Biochemist: The target is the ATP synthase epsilon chain from unclassified Actinomycetales.

Target sequence: MAGKTLRVDVVSPTGVVWSGEASQVTVPSEAGSLGVLPGREPVLAVLKEGDVRVFAGGGSQDLPISGGFVSVDDDVVTVVTSDPTTLAEFAADQAAATEEA

Starting minibinder: GFSYLYQERIKSGDLTLNFIFAALENVKSEIAFLTIKYKDKVSPVFFLLPFSLRIVFEDGGFFIYAEKKEDLKEAKELEKRLNEVLKEFLKQQ

Predicted structure:
Amino acid sequence: MAGKTLRVDVVSPTGVVWSGEASQVTVPSEAGSLGVLPGREPVLAVLKEGDVRVFAGGGSQDLPISGGFVSVDDDVVTVVTSDPTTLAEFAADQAAATEEA
Amino acid sequence: GFSYLYQERIKSGDLTLNFIFAALENVKSEIAFLTIKYKDKVSPVFFLLPFSLRIVFEDGGFFIYAEKKEDLKEAKELEKRLNEVLKEFLKQQ
Repeated sequence: MAGKTLRVDVVSPTGVVWSGEASQVTVPSEAGSLGVLPGREPVLAVLKEGDVRVFAGGGSQDLPISGGFVSVDDDVVTVVTSDPTTLAEFAADQAAATEEA
Repeated sequence: GFSYLYQERIKSGDLTLNFIFAALENVKSEIAFLTIKYKDKVSPVFFLLPFSLRIVFEDGGFFIYAEKKEDLKEAKELEKRLNEVLKEFLKQQ
């Protein structure tokens, strides 16, 4: 797998938590730790509380998350994270605003 | 909680749009978790998409179609919001 990388974006409702190239990402899926390497088939999974581990620059970095989702396709990894309360409040606020308009 | 998930990714030149849609149990809508990427810059945009609306990206912009007449106003408002967000994101680059 030398020479191949993933494009990784870890985002929250307020912005980007981490963005860059990585050789591997590990996420805390509900079904257990899920490892992502370049060339992986498409994945869409729900994440539980835990660490997203990003392997970049010859080392690794742990990004604590409260939960969220991961999308993998074409070596692009997108992690959407926030605590469950923040996501629920965001959804409720948007639903109320849409209905008033 | 969430009933189901699906994803869609659209590439248009240097622009990549990644959607994750999650169905809400208590609202007839999905939460759309959109990540807009242009070159090396990324911006998340989270919004509700009622089940009667469909989102399409074409010709550099978002179009929101409504299946029901009562949803046309909401469709146009969401379309305007998303295109304004995209425009501001690209302007700041």

Structural biologist: All structures and binding changes here are computed predictions, not measurements.

Biochemist: What do A22L and F33Y do?

Structural biologist: The modelled interaction gets much weaker, with no reliable pose. The binder's Ala22, on strand 2, only grazes the target's Phe69, while Phe33, on strand 3, nestles against the target's Phe69, Val80 and Leu87. Added bulk or a buried hydroxyl may suit this hydrophobic patch poorly.

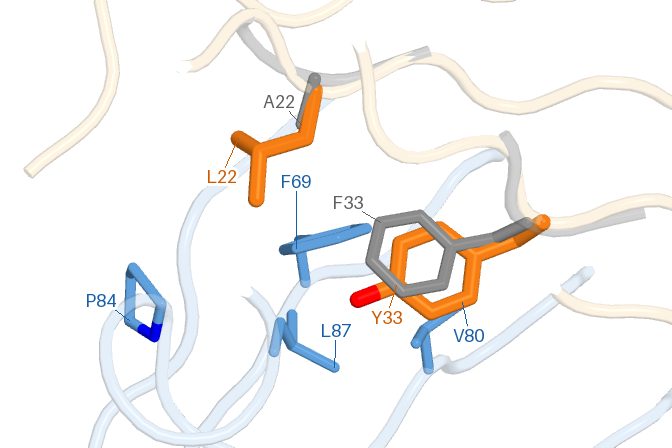
F33Y and A22L near the target's Phe69, Val80 and Leu87, with old side chains gray, new ones orange and target residues blue. Dashes in these pictures mark polar contacts in a single prediction; the text counts only contacts that most of the models share.

Biochemist: And E74D with E77Y, in the binder's helix?

Structural biologist: They are predicted to be neutral, so the incumbent stays. Neither glutamate holds a steady contact. Asp74 reaches the target's Thr98, and Tyr77 its Gln94 and Ala97, but these contacts apparently add little.

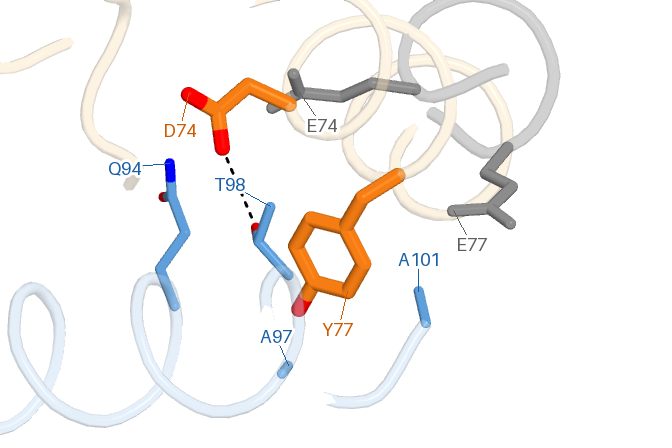
E77Y and E74D with the target's Gln94, Ala97 and Thr98.

Biochemist: What about L48D and R81E?

Structural biologist: This mutant is computed to be unfavorable. Leu48, on binder strand 4, rests against the target's Ala91 and Ala95, and the helical Arg81 brushes its Gln94. Both replacements lose contact and the pose shifts, perhaps because a carboxylate makes a poor partner for alanines.

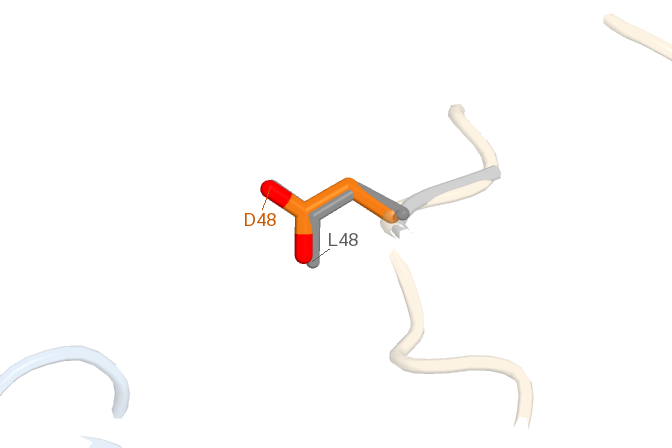
L48D, with the incumbent superimposed on the mutant's pose and no target residue close enough to draw.

Biochemist: Suppose we combine F2R, V42P and P44M?

Structural biologist: The modelled interface deteriorates sharply, leaving the pose uncertain. The binder's loop residue Phe2 normally meets the target's Phe69. On strand 4, Val42 contacts the target's Asp9 and Val16, and Pro44 its Val11 and Gly15. Losing aromatic packing could hurt, as could moving a proline within the strand.

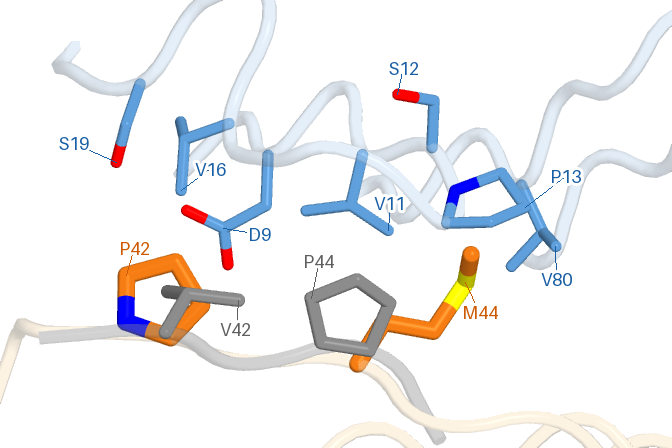
P44M and V42P near the target's Asp9, Val11 and Val16.

Biochemist: How do R9G and I20F fare?

Structural biologist: They are predicted to diminish binding, and no dependable pose emerges. Arg9, on binder strand 1, forms salt bridges with the target's Asp73 and Asp74 and hydrogen-bonds to the Asp73 backbone. Ile20, on strand 2, fits against the target's Leu44, Phe69 and Ser71. Glycine has no side chain to offer, and phenylalanine may crowd that site.

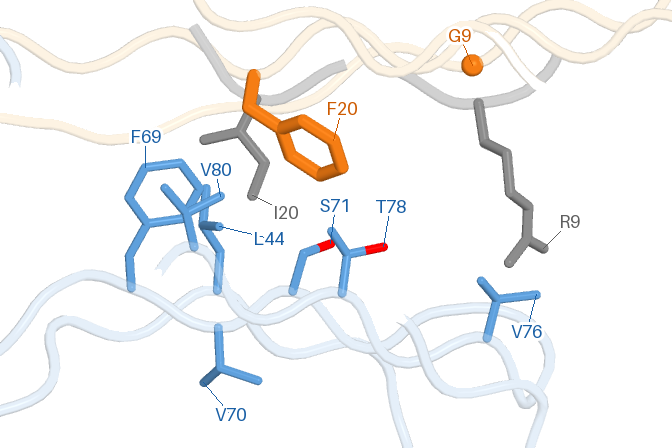
I20F and R9G with the target's Leu44, Phe69 and Ser71.

Biochemist: F46Y with K73E?

Structural biologist: Predicted binding is essentially unchanged, and the incumbent stands. Phe46, on binder strand 4, lies against the target's Ser12, Pro13 and Val80. Tyrosine keeps Pro13 and swaps the others for a hydrogen bond to the Thr81 backbone, seemingly an even trade. In the binder's helix, Glu73 loses lysine's faint touch on the target's Ala101.

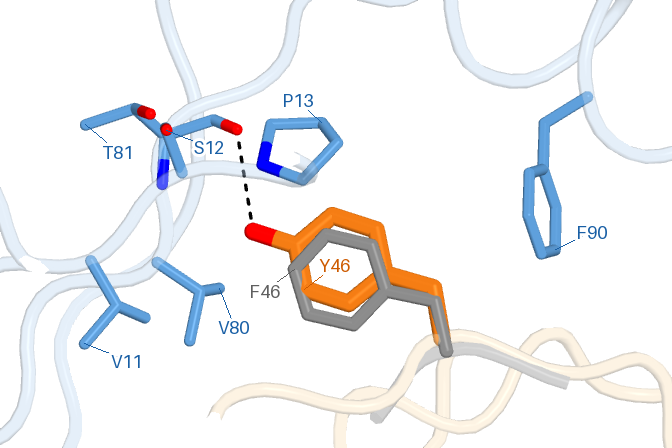
F46Y among the target's Pro13, Val80 and Thr81.

Biochemist: And F46Y with F33W?

Structural biologist: That is computed to be strongly unfavorable, with no trustworthy pose. Since Tyr46 is tolerated in the previous mutant, suspicion falls on Trp33, which may be too large for the patch that Phe33 covers.

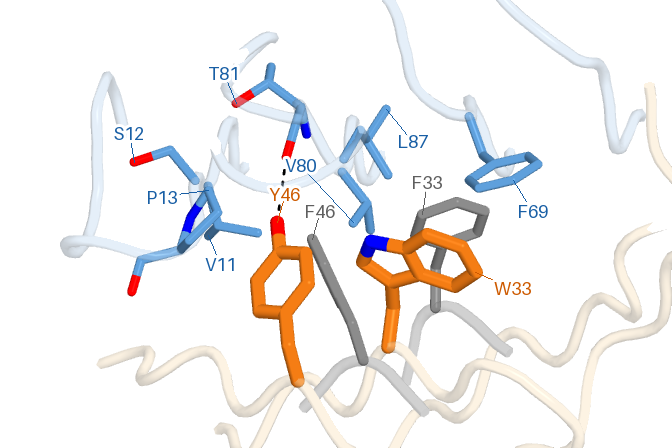
F46Y and F33W near the target's Pro13, Phe69, Val80 and Leu87.

Biochemist: What happens with R9K, P44I and L48G?

Structural biologist: The modelled interaction gets weaker, and the binder cannot be placed reliably. Lysine keeps the charge but shortens the reach toward the target's Asp73, isoleucine reshapes the contact with its Val11, and glycine removes the side chain facing its Ala91. Any could contribute.

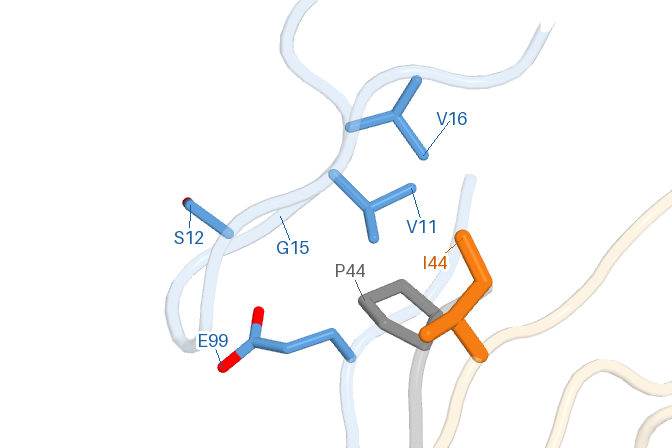
P44I beside the target's Val11, Gly15 and Val16.

Biochemist: How about F2Y, P44Q and E74H?

Structural biologist: Together they are predicted to be deleterious, with the pose unresolved. Tyr2 keeps a ring for the target's Phe69, and binder position 74 has no steady contact to lose. Replacing the compact Pro44 with polar glutamine beside the target's Val11 is a plausible cause.

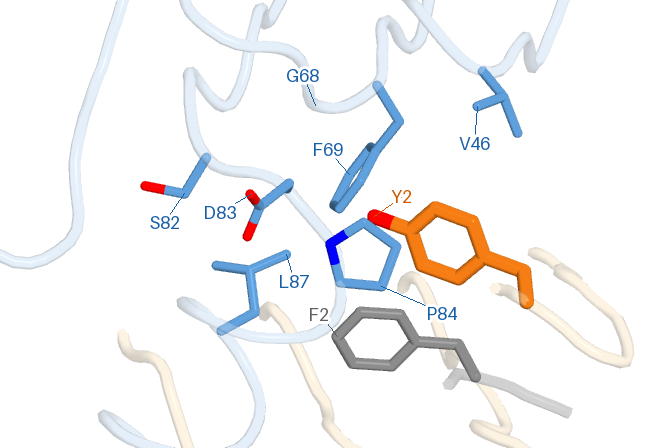
F2Y near the target's Val46, Phe69 and Pro84.

Biochemist: Q7I plus F46W?

Structural biologist: The modelled interface deteriorates, and its geometry is uncertain. Gln7, on binder strand 1, leans on the target's Leu44 and hydrogen-bonds to its Ser71. Isoleucine cannot make that bond, and tryptophan may overfill the space by the target's Pro13.

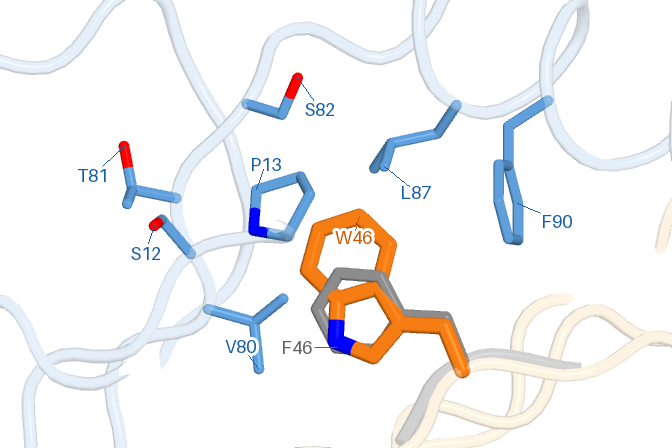
F46W with the target's Ser12, Pro13 and Val80.

Biochemist: What of L5F, F33V and F46R?

Structural biologist: Binding is predicted to diminish, without a credible pose. Leu5, on binder strand 1, sits against the target's Leu44 and Phe69. Enlarging it, shrinking Phe33 and putting a charge at position 46 could each disturb the hydrophobic packing.

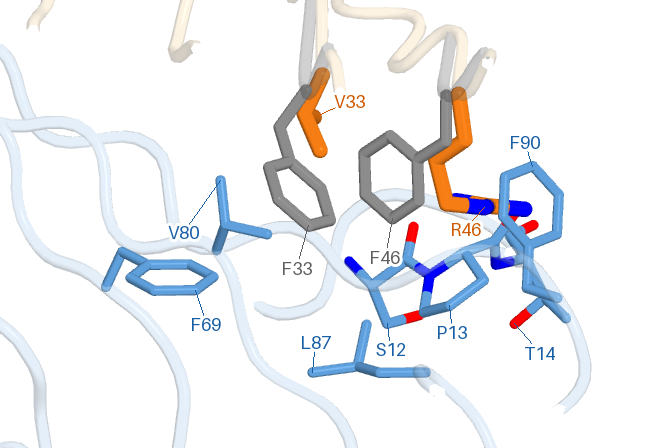
F46R and F33V, superimposed on the incumbent's pose, near the target's Pro13, Phe69 and Val80.

Biochemist: And K73Y, E74D and E77L in the helix?

Structural biologist: They are computed to be unfavorable. None of the new side chains engages the target steadily, and the old ones hardly do either, so the contacts do not explain this.

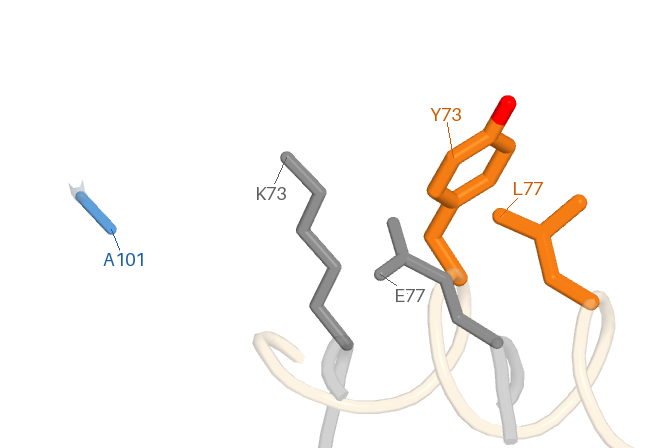
E77L and K73Y with the target's Ala101.

Biochemist: What does I20T do alongside K73R?

Structural biologist: The modelled interaction weakens, and the pose is doubtful. K73R conserves a peripheral charge, so the likelier cause is smaller, polar threonine facing the target's Leu44 and Phe69.

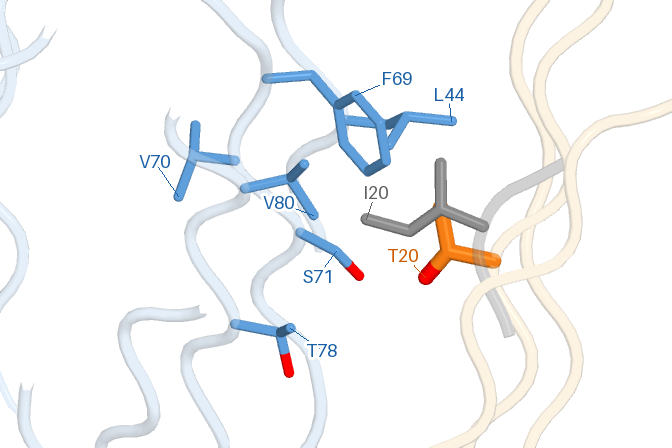
I20T beside the target's Leu44, Phe69 and Ser71.

Biochemist: R9Q with K73I?

Structural biologist: This pair is predicted to boost binding greatly, and the mutant becomes the incumbent. The binder's Gln9 gives up the salt bridges but keeps the hydrogen bond to the target's Asp73 backbone and touches its Val76. Ile73 has no steady contact. Elsewhere, the binder's Gln7 bonds to the target's Val43 backbone, Thr35 meets its Thr78, and Lys37 no longer sits close to its like-charged Arg7. Glutamine may let the sheet settle better, though neither substitution is tested alone.

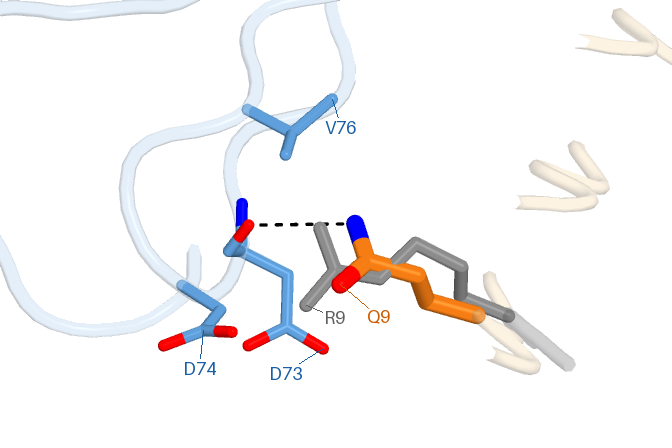
R9Q with the target's Asp73, Asp74 and Val76.

Biochemist: On that background, A22L and L24A?

Structural biologist: The modelled interface deteriorates greatly, so both are dropped. On binder strand 2, Leu22 now presses on the target's Phe69, while Ala24 loses leucine's light contact with its Ala88 and Ala91. The binder's Phe2 parts from Phe69, and Gln9 from Val76. Leu22 may displace a better partner for Phe69.

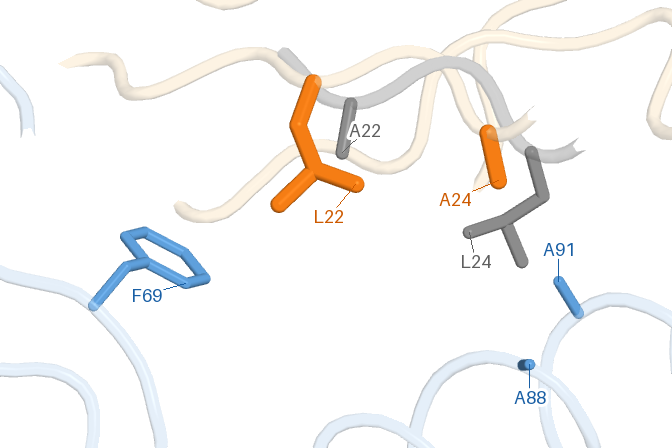
A22L and L24A near the target's Phe69, Ala88 and Ala91.

Biochemist: What about F2Y, E30A and K37R?

Structural biologist: They are predicted to be beneficial and join the incumbent. The binder's Tyr2 keeps the target's Phe69 and exchanges its Pro84 for Val46. On strand 3, position 30 has no steady contact either way. Arg37 retains the salt bridge to the target's Asp9, loses its Val76 and Thr78, and lies against its Arg7 despite their like charges. The binder's Ala22 and Ile31 gain contacts with the target's Phe69 and Leu87, respectively. Better hydrophobic packing may explain the gain, but no single substitution can be credited.

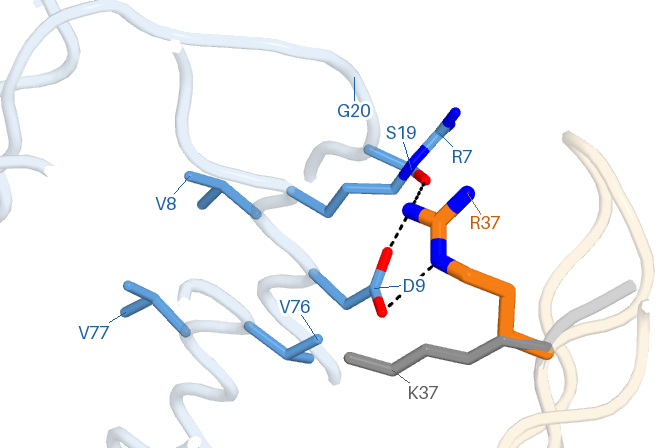
K37R with the target's Arg7, Asp9 and Val76.

Biochemist: Which design is best overall, and what does this target want?

Structural biologist: That mutant, carrying F2Y, R9Q, E30A, K37R and K73I. Its modelled interaction is much stronger than the starting design's, and its interface is confidently predicted.

Final sequence: GYSYLYQEQIKSGDLTLNFIFAALENVKSAIAFLTIRYKDKVSPVFFLLPFSLRIVFEDGGFFIYAEKKEDLIEAKELEKRLNEVLKEFLKQQ

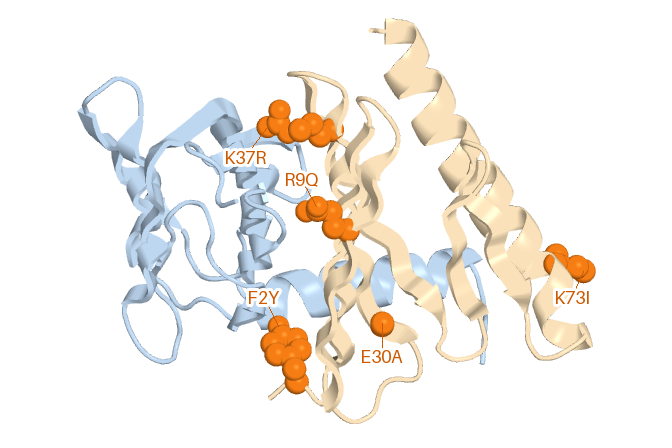
The final complex, with the target pale blue, the binder pale orange and side chains that differ from the start as orange spheres.

Structural biologist: The predictions favor a binder sheet with closely fitted hydrophobic side chains over the target's Leu44, Phe69, Val80 and Leu87: an aromatic ring at position 2, Leu5, Ile20, a small Ala22 and Phe33. Val42, Pro44 and phenylalanine or tyrosine at 46 cover the target's stretch from Asp9 to Val16, while Leu48 meets its helix.

Along the polar edge, they favor glutamines at binder positions 7 and 9 for hydrogen bonds to the target's backbone, and a positive residue at 37 facing its Asp9. They disfavor resizing positions 20, 22 or 33, replacing Pro44 or Leu48, and putting charges in the hydrophobic contacts, although these lessons all come from combined substitutions. Extra contacts from the binder's helix bring no evident predicted gain.